Designing a minibinder against an Acinetobacter Rep-domain protein

A binder at this site has to cover a stretch of β-sheet where aromatic and aliphatic side chains lie among charged and polar ones. The chemical problem is to bury the greasy surface while leaving the polar groups with water or a partner. The target is an Initiator Rep protein domain-containing protein from Acinetobacter, possibly one domain of it, and the binder is a helical protein of 81 residues. Every structure and binding outcome here comes from computation rather than experiment.

Target sequence: MKLKRKLEIDLKDFILNGKFDFVELGQTIECLKNELSKPDDHLTIDCYTELWRLGTIELHFFEKQLCAIFCDEFRQLKKSKTLKVEPWVIQNFKKLSLDKFLKILNKQRADYSIKFNQQLNNVIVKINKSQVVLYFEPELGSKNPEKQNPNHFLIKAFGLSNMY

Starting binder: MSFEISLEELKKIAKEYIDELKEKGTLPSNPEELAEAIVAYLMKNYPEFVKEMMEQLRKEFGKPSRIYGLLFLVYYILLQL

Backbone model:
């Protein structure tokens, strides 16, 4: 009998190298059910799409295959029965601006691309090696969010997907 | 409105907008760009629908991002079209 186990995630290794413990995009729901403890929650969107939640990390399945690993809530990232997280710069209540994050990436000698999305008023950073994407938005409650310097945008989400 | 009905409405609106972009010759070839354009279109023209969809998503998963959850739903709809 194989023991089901808790995921152990190093966010630095995930963001920089794409490692999410033993979990890989393209794995089937059946494979992951055999290896993982029961997720904290799940949502069946329709006959094509199912979502699992482990802490505040989401696993997205399309046609029963893992297609995305996503997170946009950091306050409880480390508080999960199903997930053990080693934070890097993604910490509860810590504001991380784009310019600060880019300095960290440069120190790591990471190769990345940046896109300003004028339609959604966010900045998208993509780590070339891992293909992990990070999203930065204007600070909530600013008087002129559309005029805020993008270097001061704050991290709001990150993830990895094979659908783009 | 139930989540299932909201998903069908989202598909309808997305399909109609895609047809409009095709007719104008402005359909993005990049799937990421198309999904972002659809979300921006929804936020501009259907703000109450967007608000309801994002609230439904928030209730299902506690505190997921409102816009990024909608963006993923649009991506999954594009894969079905």

At the start, binder helix 4 lays Tyr68, Phe72, Tyr76 and Gln80 across the sheet, with the other helices touching nearby. Each candidate is built on and compared with the parent sequence, meaning the best design so far. Residues belong to the binder unless marked as the target's.

Under Leu73Ile and Tyr76Leu, both in helix 4, predicted affinity for the target goes down sharply. Tyr76 hydrogen-bonds to target His60 and rests against target Thr49, Phe62, Cys67 and Met163, whereas leucine reaches only the threonine. Ile73 also loosens its hold on target Ile45, though the lost phenol is probably the larger cost.

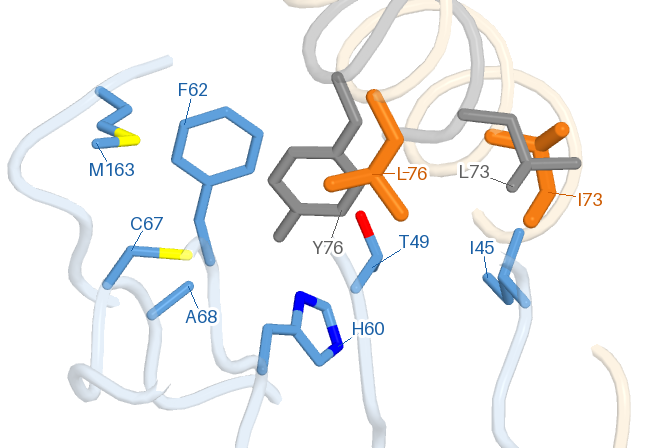
Tyr76Leu and Leu73Ile, with old side chains in gray and new ones in orange, near target Ile45, Thr49, His60 and Phe62 in blue. The close-ups each come from a single predicted structure, whose polar contacts are dashed; the text goes by what most predictions agree on, which may be fewer bonds.

Engineered into the parent sequence, Ser65Gly and Phe72Asp are predicted to loosen binding greatly. Phe72 sits among the rings of target His60, Phe70 and Tyr164. Aspartate keeps only the histidine and brings negative charge near target Glu58, a likely repulsion. Loop residue Ser65 has little contact to lose.

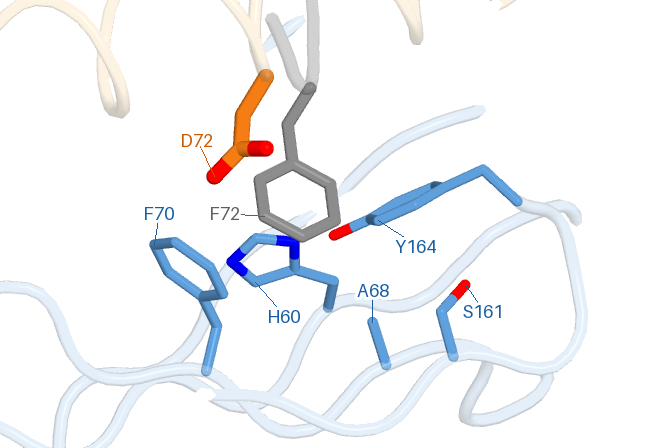
Phe72Asp beside target His60, Phe70 and Tyr164.

In the presence of Glu36Tyr, Ala40Tyr, Met43Phe and Ser65Tyr, modelled binding appears much diminished. In the parent's helix 2, Glu36 hydrogen-bonds to target Asn117 and Ala40 meets target Gln119. The added rings may crowd the interface, but this candidate cannot be placed reliably enough to tell.

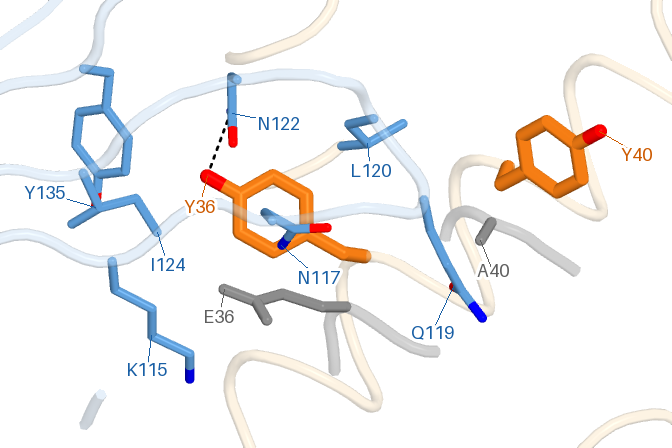
Glu36Tyr and Ala40Tyr near target Asn117, Gln119 and Leu120.

Under Glu32Lys and Phe72Leu, computed affinity falls steeply. Lys32, in helix 2, only grazes target Tyr164, which the glutamate lies against, and Gln80 loses target Phe62. Leu72 keeps the aromatic neighbours of Phe72 but may fit them less well than a flat ring. Either mutation could be responsible.

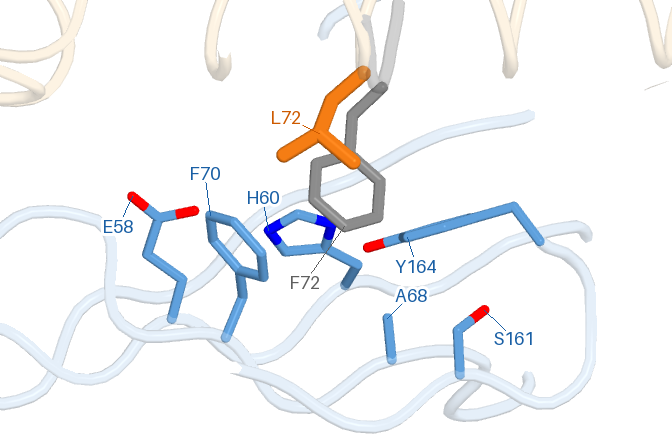
Phe72Leu among target His60, Phe70 and Tyr164.

Introduced together, Glu32Lys, Ala40Ser, Tyr68Glu and Leu73Phe are expected to weaken binding severely. No dependable arrangement of the complex emerges. In the parent, Tyr68 lies against target Phe70 and Tyr135 and hydrogen-bonds to target Asn122 and Glu137, so glutamate there would plausibly sacrifice ring packing and set acid against acid.

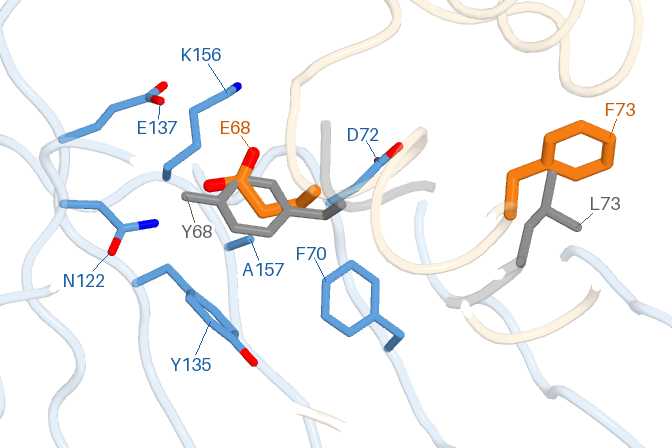
Tyr68Glu and Leu73Phe, with target Phe70, Asn122, Tyr135 and Glu137.

With Tyr75Phe and Gln80Gly in helix 4, predicted binding appears diminished. Phe75 keeps target Tyr164 and adds target Met163. Glycine, however, gives up Gln80's hydrogen bond to target Asp46 and most of its contact with target Tyr48 and Phe62, which seems the likelier cause.

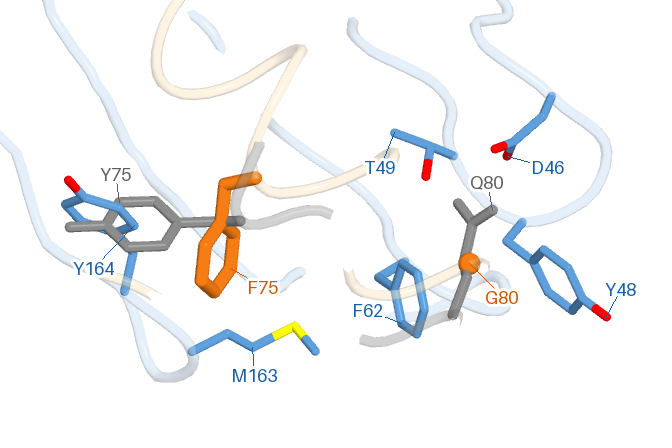
Gln80Gly and Tyr75Phe near target Asp46, Tyr48, Phe62 and Tyr164.

Under Leu7Asp, Glu36Leu, Pro64Tyr and Tyr75Trp, expected affinity drops a long way. The candidate's placement is too uncertain for its contacts to explain this. Possible costs include putting a charge where helix 1 meets hydrophobic target Ile45 and removing Glu36's hydrogen bond to target Asn117.

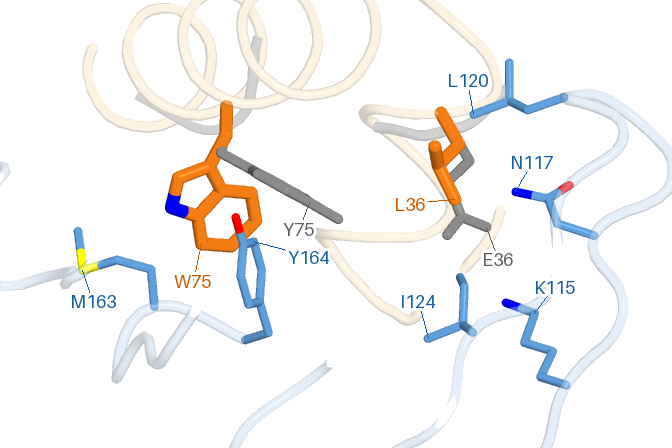
Glu36Leu and Tyr75Trp, laid onto the parent's pose, near target Asn117, Leu120 and Tyr164.

Built into the parent sequence, Ala40Asp and Gln80Asn greatly loosen modelled binding. Asp40 still meets target Gln119 and Asn80 still hydrogen-bonds to target Asp46, but the shorter amide misses target Phe62. Phe72 also trades target Phe70 for target Leu51. These modest shifts only partly explain so large a loss.

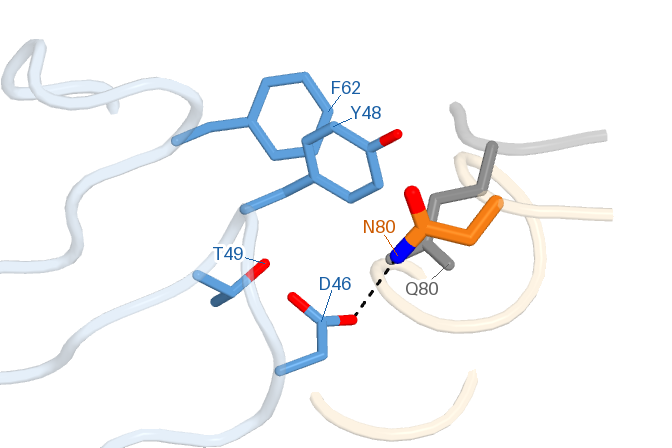
Gln80Asn beside target Asp46, Tyr48 and Phe62.

In the presence of Glu32Met and Tyr75Ala, predicted binding appears enhanced. Both original residues lean on target Tyr164. Met32 keeps that contact and adds target Met163, while Ala75 switches to the same methionine. Nonpolar side chains may suit this target loop better, even though Leu7 and Leu73 lose target Ile45. The pair is carried forward in the new parent sequence.

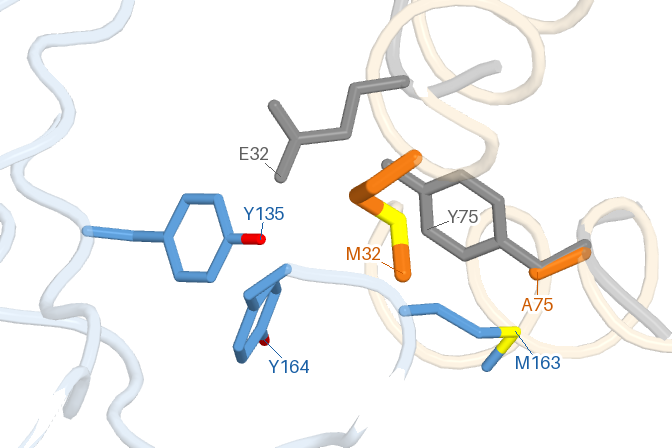
Glu32Met and Tyr75Ala near target Met163 and Tyr164.

Under Tyr76His and Gln80Tyr, computed affinity goes down. Tyr80 retains the glutamine's partners. His76 preserves the hydrogen bond to target His60 but loses target Phe62, Cys67 and Met163, suggesting that the larger ring matters beyond its hydrogen bond. A new salt bridge from Glu33 to target Lys115 does not make up the difference.

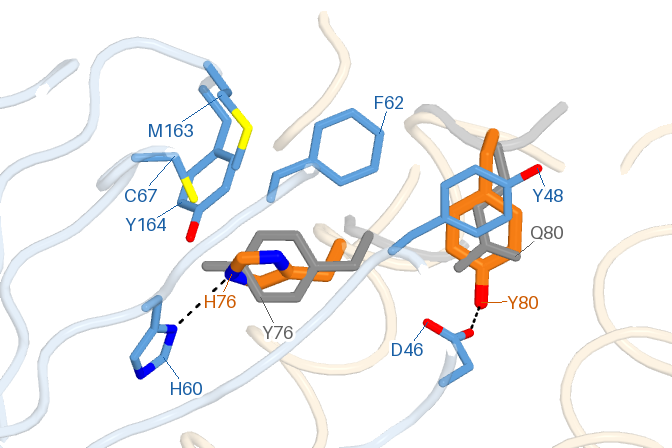
Tyr76His and Gln80Tyr near target Asp46, His60, Phe62 and Cys67.

Engineered into the parent sequence, Met32Gly, Glu60Lys, Arg66Thr and Phe72Tyr are predicted to tighten binding. Gly32 replaces side-chain packing with a hydrogen bond between its backbone and that of target Met163. Tyr72 stays against target His60 and Phe70 and adds a hydrogen bond to target Tyr135. In the loop, Thr66 hydrogen-bonds to target Asp72 and removes a positive charge from beside target Lys156, while Lys60 in helix 3 scarcely reaches the target. Better polar pairing and less repulsion may both help, but no mutation is tested alone. All four pass into the new parent sequence.

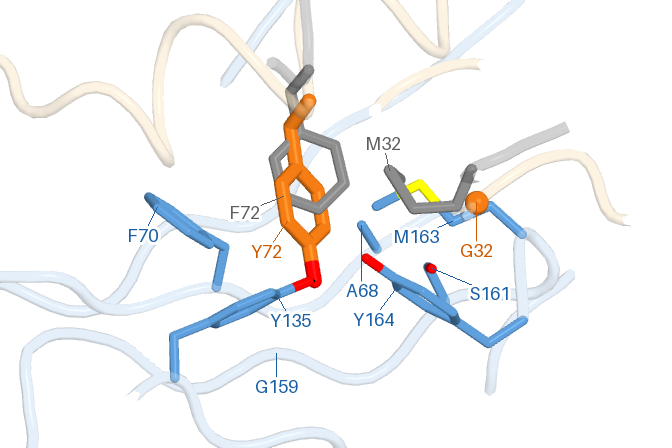
Phe72Tyr and Met32Gly near target Phe70, Tyr135 and Met163.

With Gly32Lys and Tyr72Phe, modelled binding appears greatly diminished. The hydrogen bonds to target Met163 and Tyr135 disappear, and Lys32 approaches the like charge of target Lys126. This supports a role for Gly32 and Tyr72 without separating them.

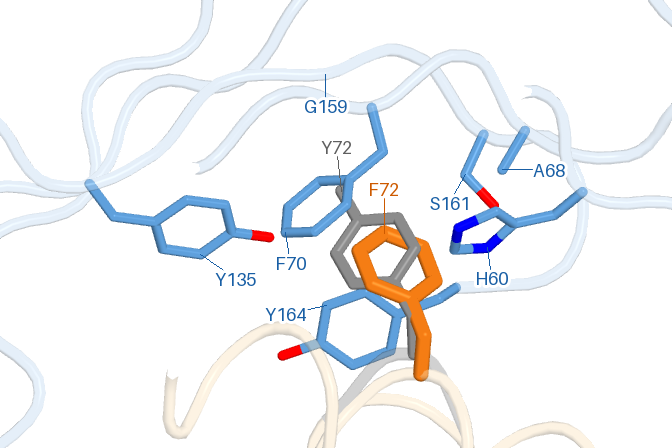
Tyr72Phe beside target His60, Phe70 and Tyr135.

Under Pro31Gly, Glu52Asp, Leu79Ile and Gln80Asn, predicted affinity falls sharply. Gly31 gains a backbone hydrogen bond to target Met163, Asp52 stays off the interface, and Ile79 keeps target Phe62. Asn80 loses target Asp46 and Tyr48, and the hydrogen bonds of Tyr72 and Tyr76 vanish, hinting that helix 4 is seated less well.

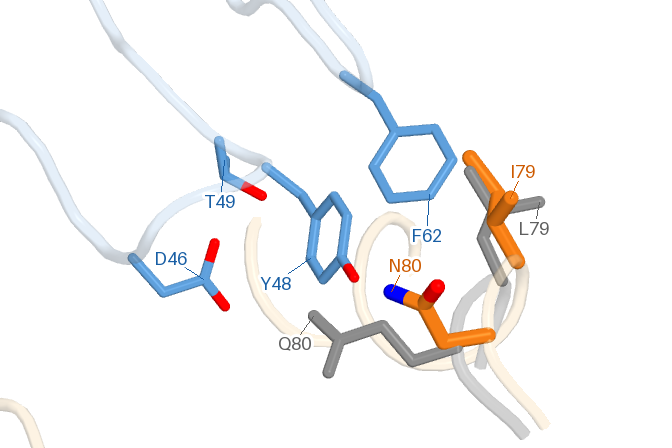
Gln80Asn and Leu79Ile near target Asp46, Tyr48 and Phe62.

Added to the parent sequence, Gly32Tyr and Leu79Met loosen computed binding. Tyr32 exchanges the backbone link to target Met163 for a hydrogen bond to target Tyr135, and Met79 keeps target Phe62 while gaining target Met163. Tyr32 also settles against target Tyr164 as Glu36 loses it, so the ring may displace better interactions than it makes.

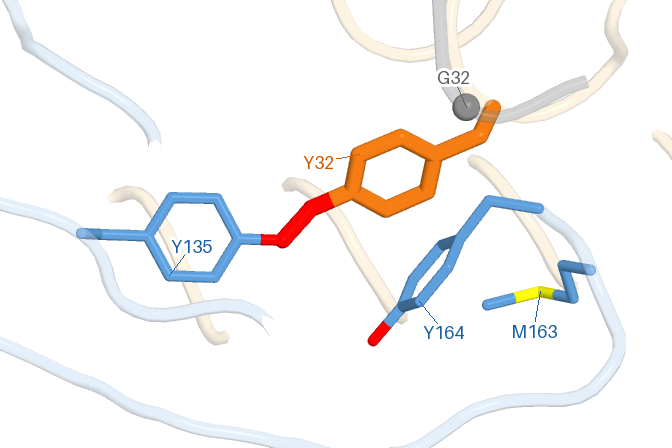
Gly32Tyr beside target Tyr135, Met163 and Tyr164.

In the presence of Gly32Thr, Ala75Gly, Leu79Glu and Gln80Glu, predicted binding appears reduced. Positions 32 and 75 both let go of target Met163. The glutamates still rest on target Phe62, but Glu80 faces target Asp46 with a like charge where the amide could donate a hydrogen bond. Any of these changes may contribute.

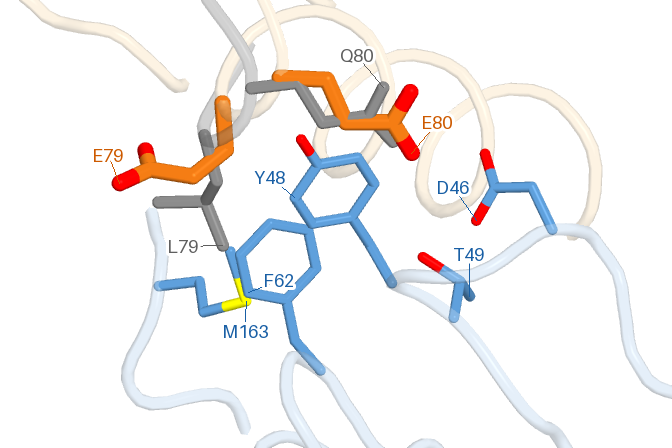
Gln80Glu and Leu79Glu near target Asp46, Phe62 and Met163.

Under Tyr68His and Ala75Ile, expected affinity goes down steeply. His68 keeps much of the tyrosine's packing and its hydrogen bond to target Glu137, but misses target Asn122 and Lys156. Bulkier Ile75 meets target Tyr164 instead of target Met163, which Gly32 and Tyr72 also lose. Shorter reach at 68 and crowding at 75 are both plausible causes.

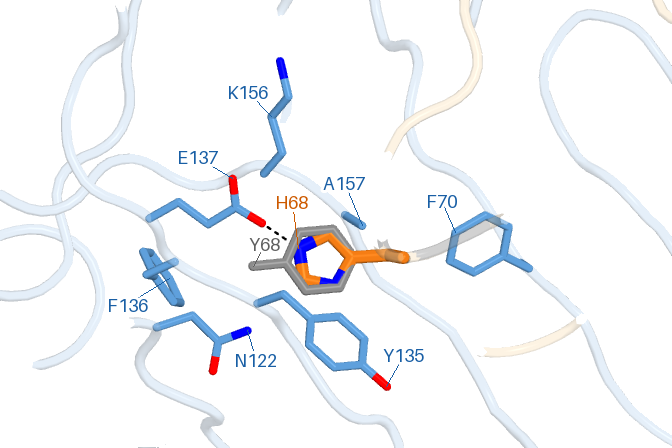
Tyr68His among target Phe70, Asn122, Tyr135 and Glu137.

Engineered into the parent sequence, Leu7Ala, Met43Ile, Phe61Leu and Tyr68Arg are predicted to loosen binding greatly. Arg68 forms a salt bridge with target Glu137 but lacks the hydrogen bond to target Asn122. Leu61, in helix 3, loses target Leu51 and Glu58, Ala7 hardly reaches target Ile45, and position 43 remains peripheral. Gly32's backbone link also goes, and the new charge pair apparently cannot offset these losses.

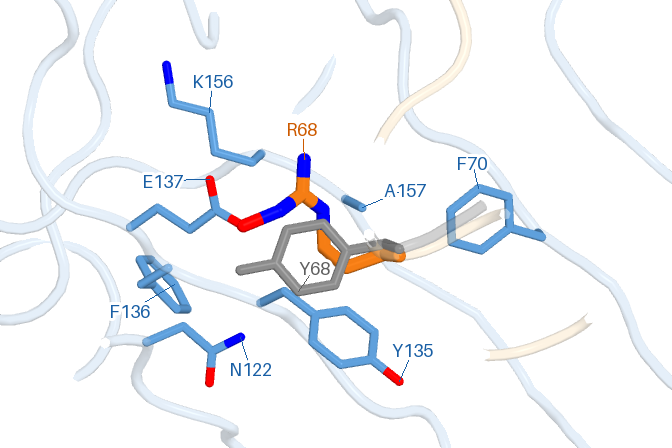
Tyr68Arg among target Phe70, Asn122, Glu137 and Lys156.

The best design overall differs from the start by Glu32Gly, Glu60Lys, Arg66Thr, Phe72Tyr and Tyr75Ala. It is predicted to bind far better, and its interface is modelled with confidence.

Final binder: MSFEISLEELKKIAKEYIDELKEKGTLPSNPGELAEAIVAYLMKNYPEFVKEMMEQLRKKFGKPSTIYGLLYLVAYILLQL

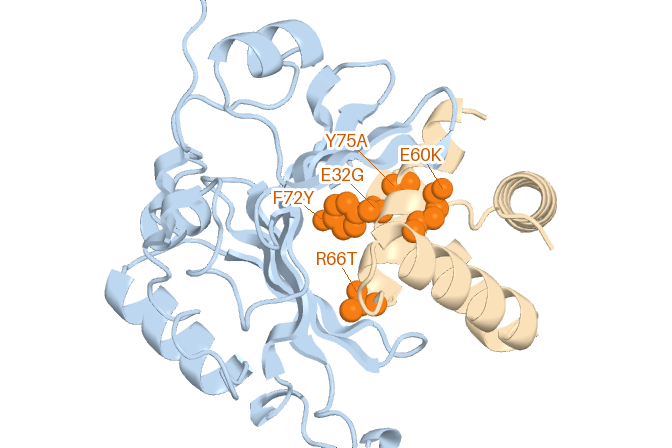
The final complex, with the target in pale blue, the binder in pale orange and side chains that differ from the start as orange spheres.

The predictions favor a binder whose helix 4 carries the interface with side chains that both pack and hydrogen-bond. Tyrosines at 68, 72 and 76 cover the sheet while bonding to target Asn122 and Glu137, target Tyr135, and target His60, respectively. Glutamine at 80 has the length to reach both target Asp46 and target Phe62. Around this core, the favored combination has small Gly32 and Ala75 beside target Met163, neutral Thr66 by target Asp72 and Lys156, and aromatic Phe61 on target Leu43 and Leu51. Glu36 pairs with target Lys115, and Lys63 with target Glu58 and Asp72.

Because the mutations come in groups, preferences at single positions remain inferences. With that caution, the predictions argue against shrinking or removing the central rings, shortening Gln80, and adding bulk along helix 2. They also disfavor setting like charges together, as with an acid at 72 or 80 or a lysine at 32.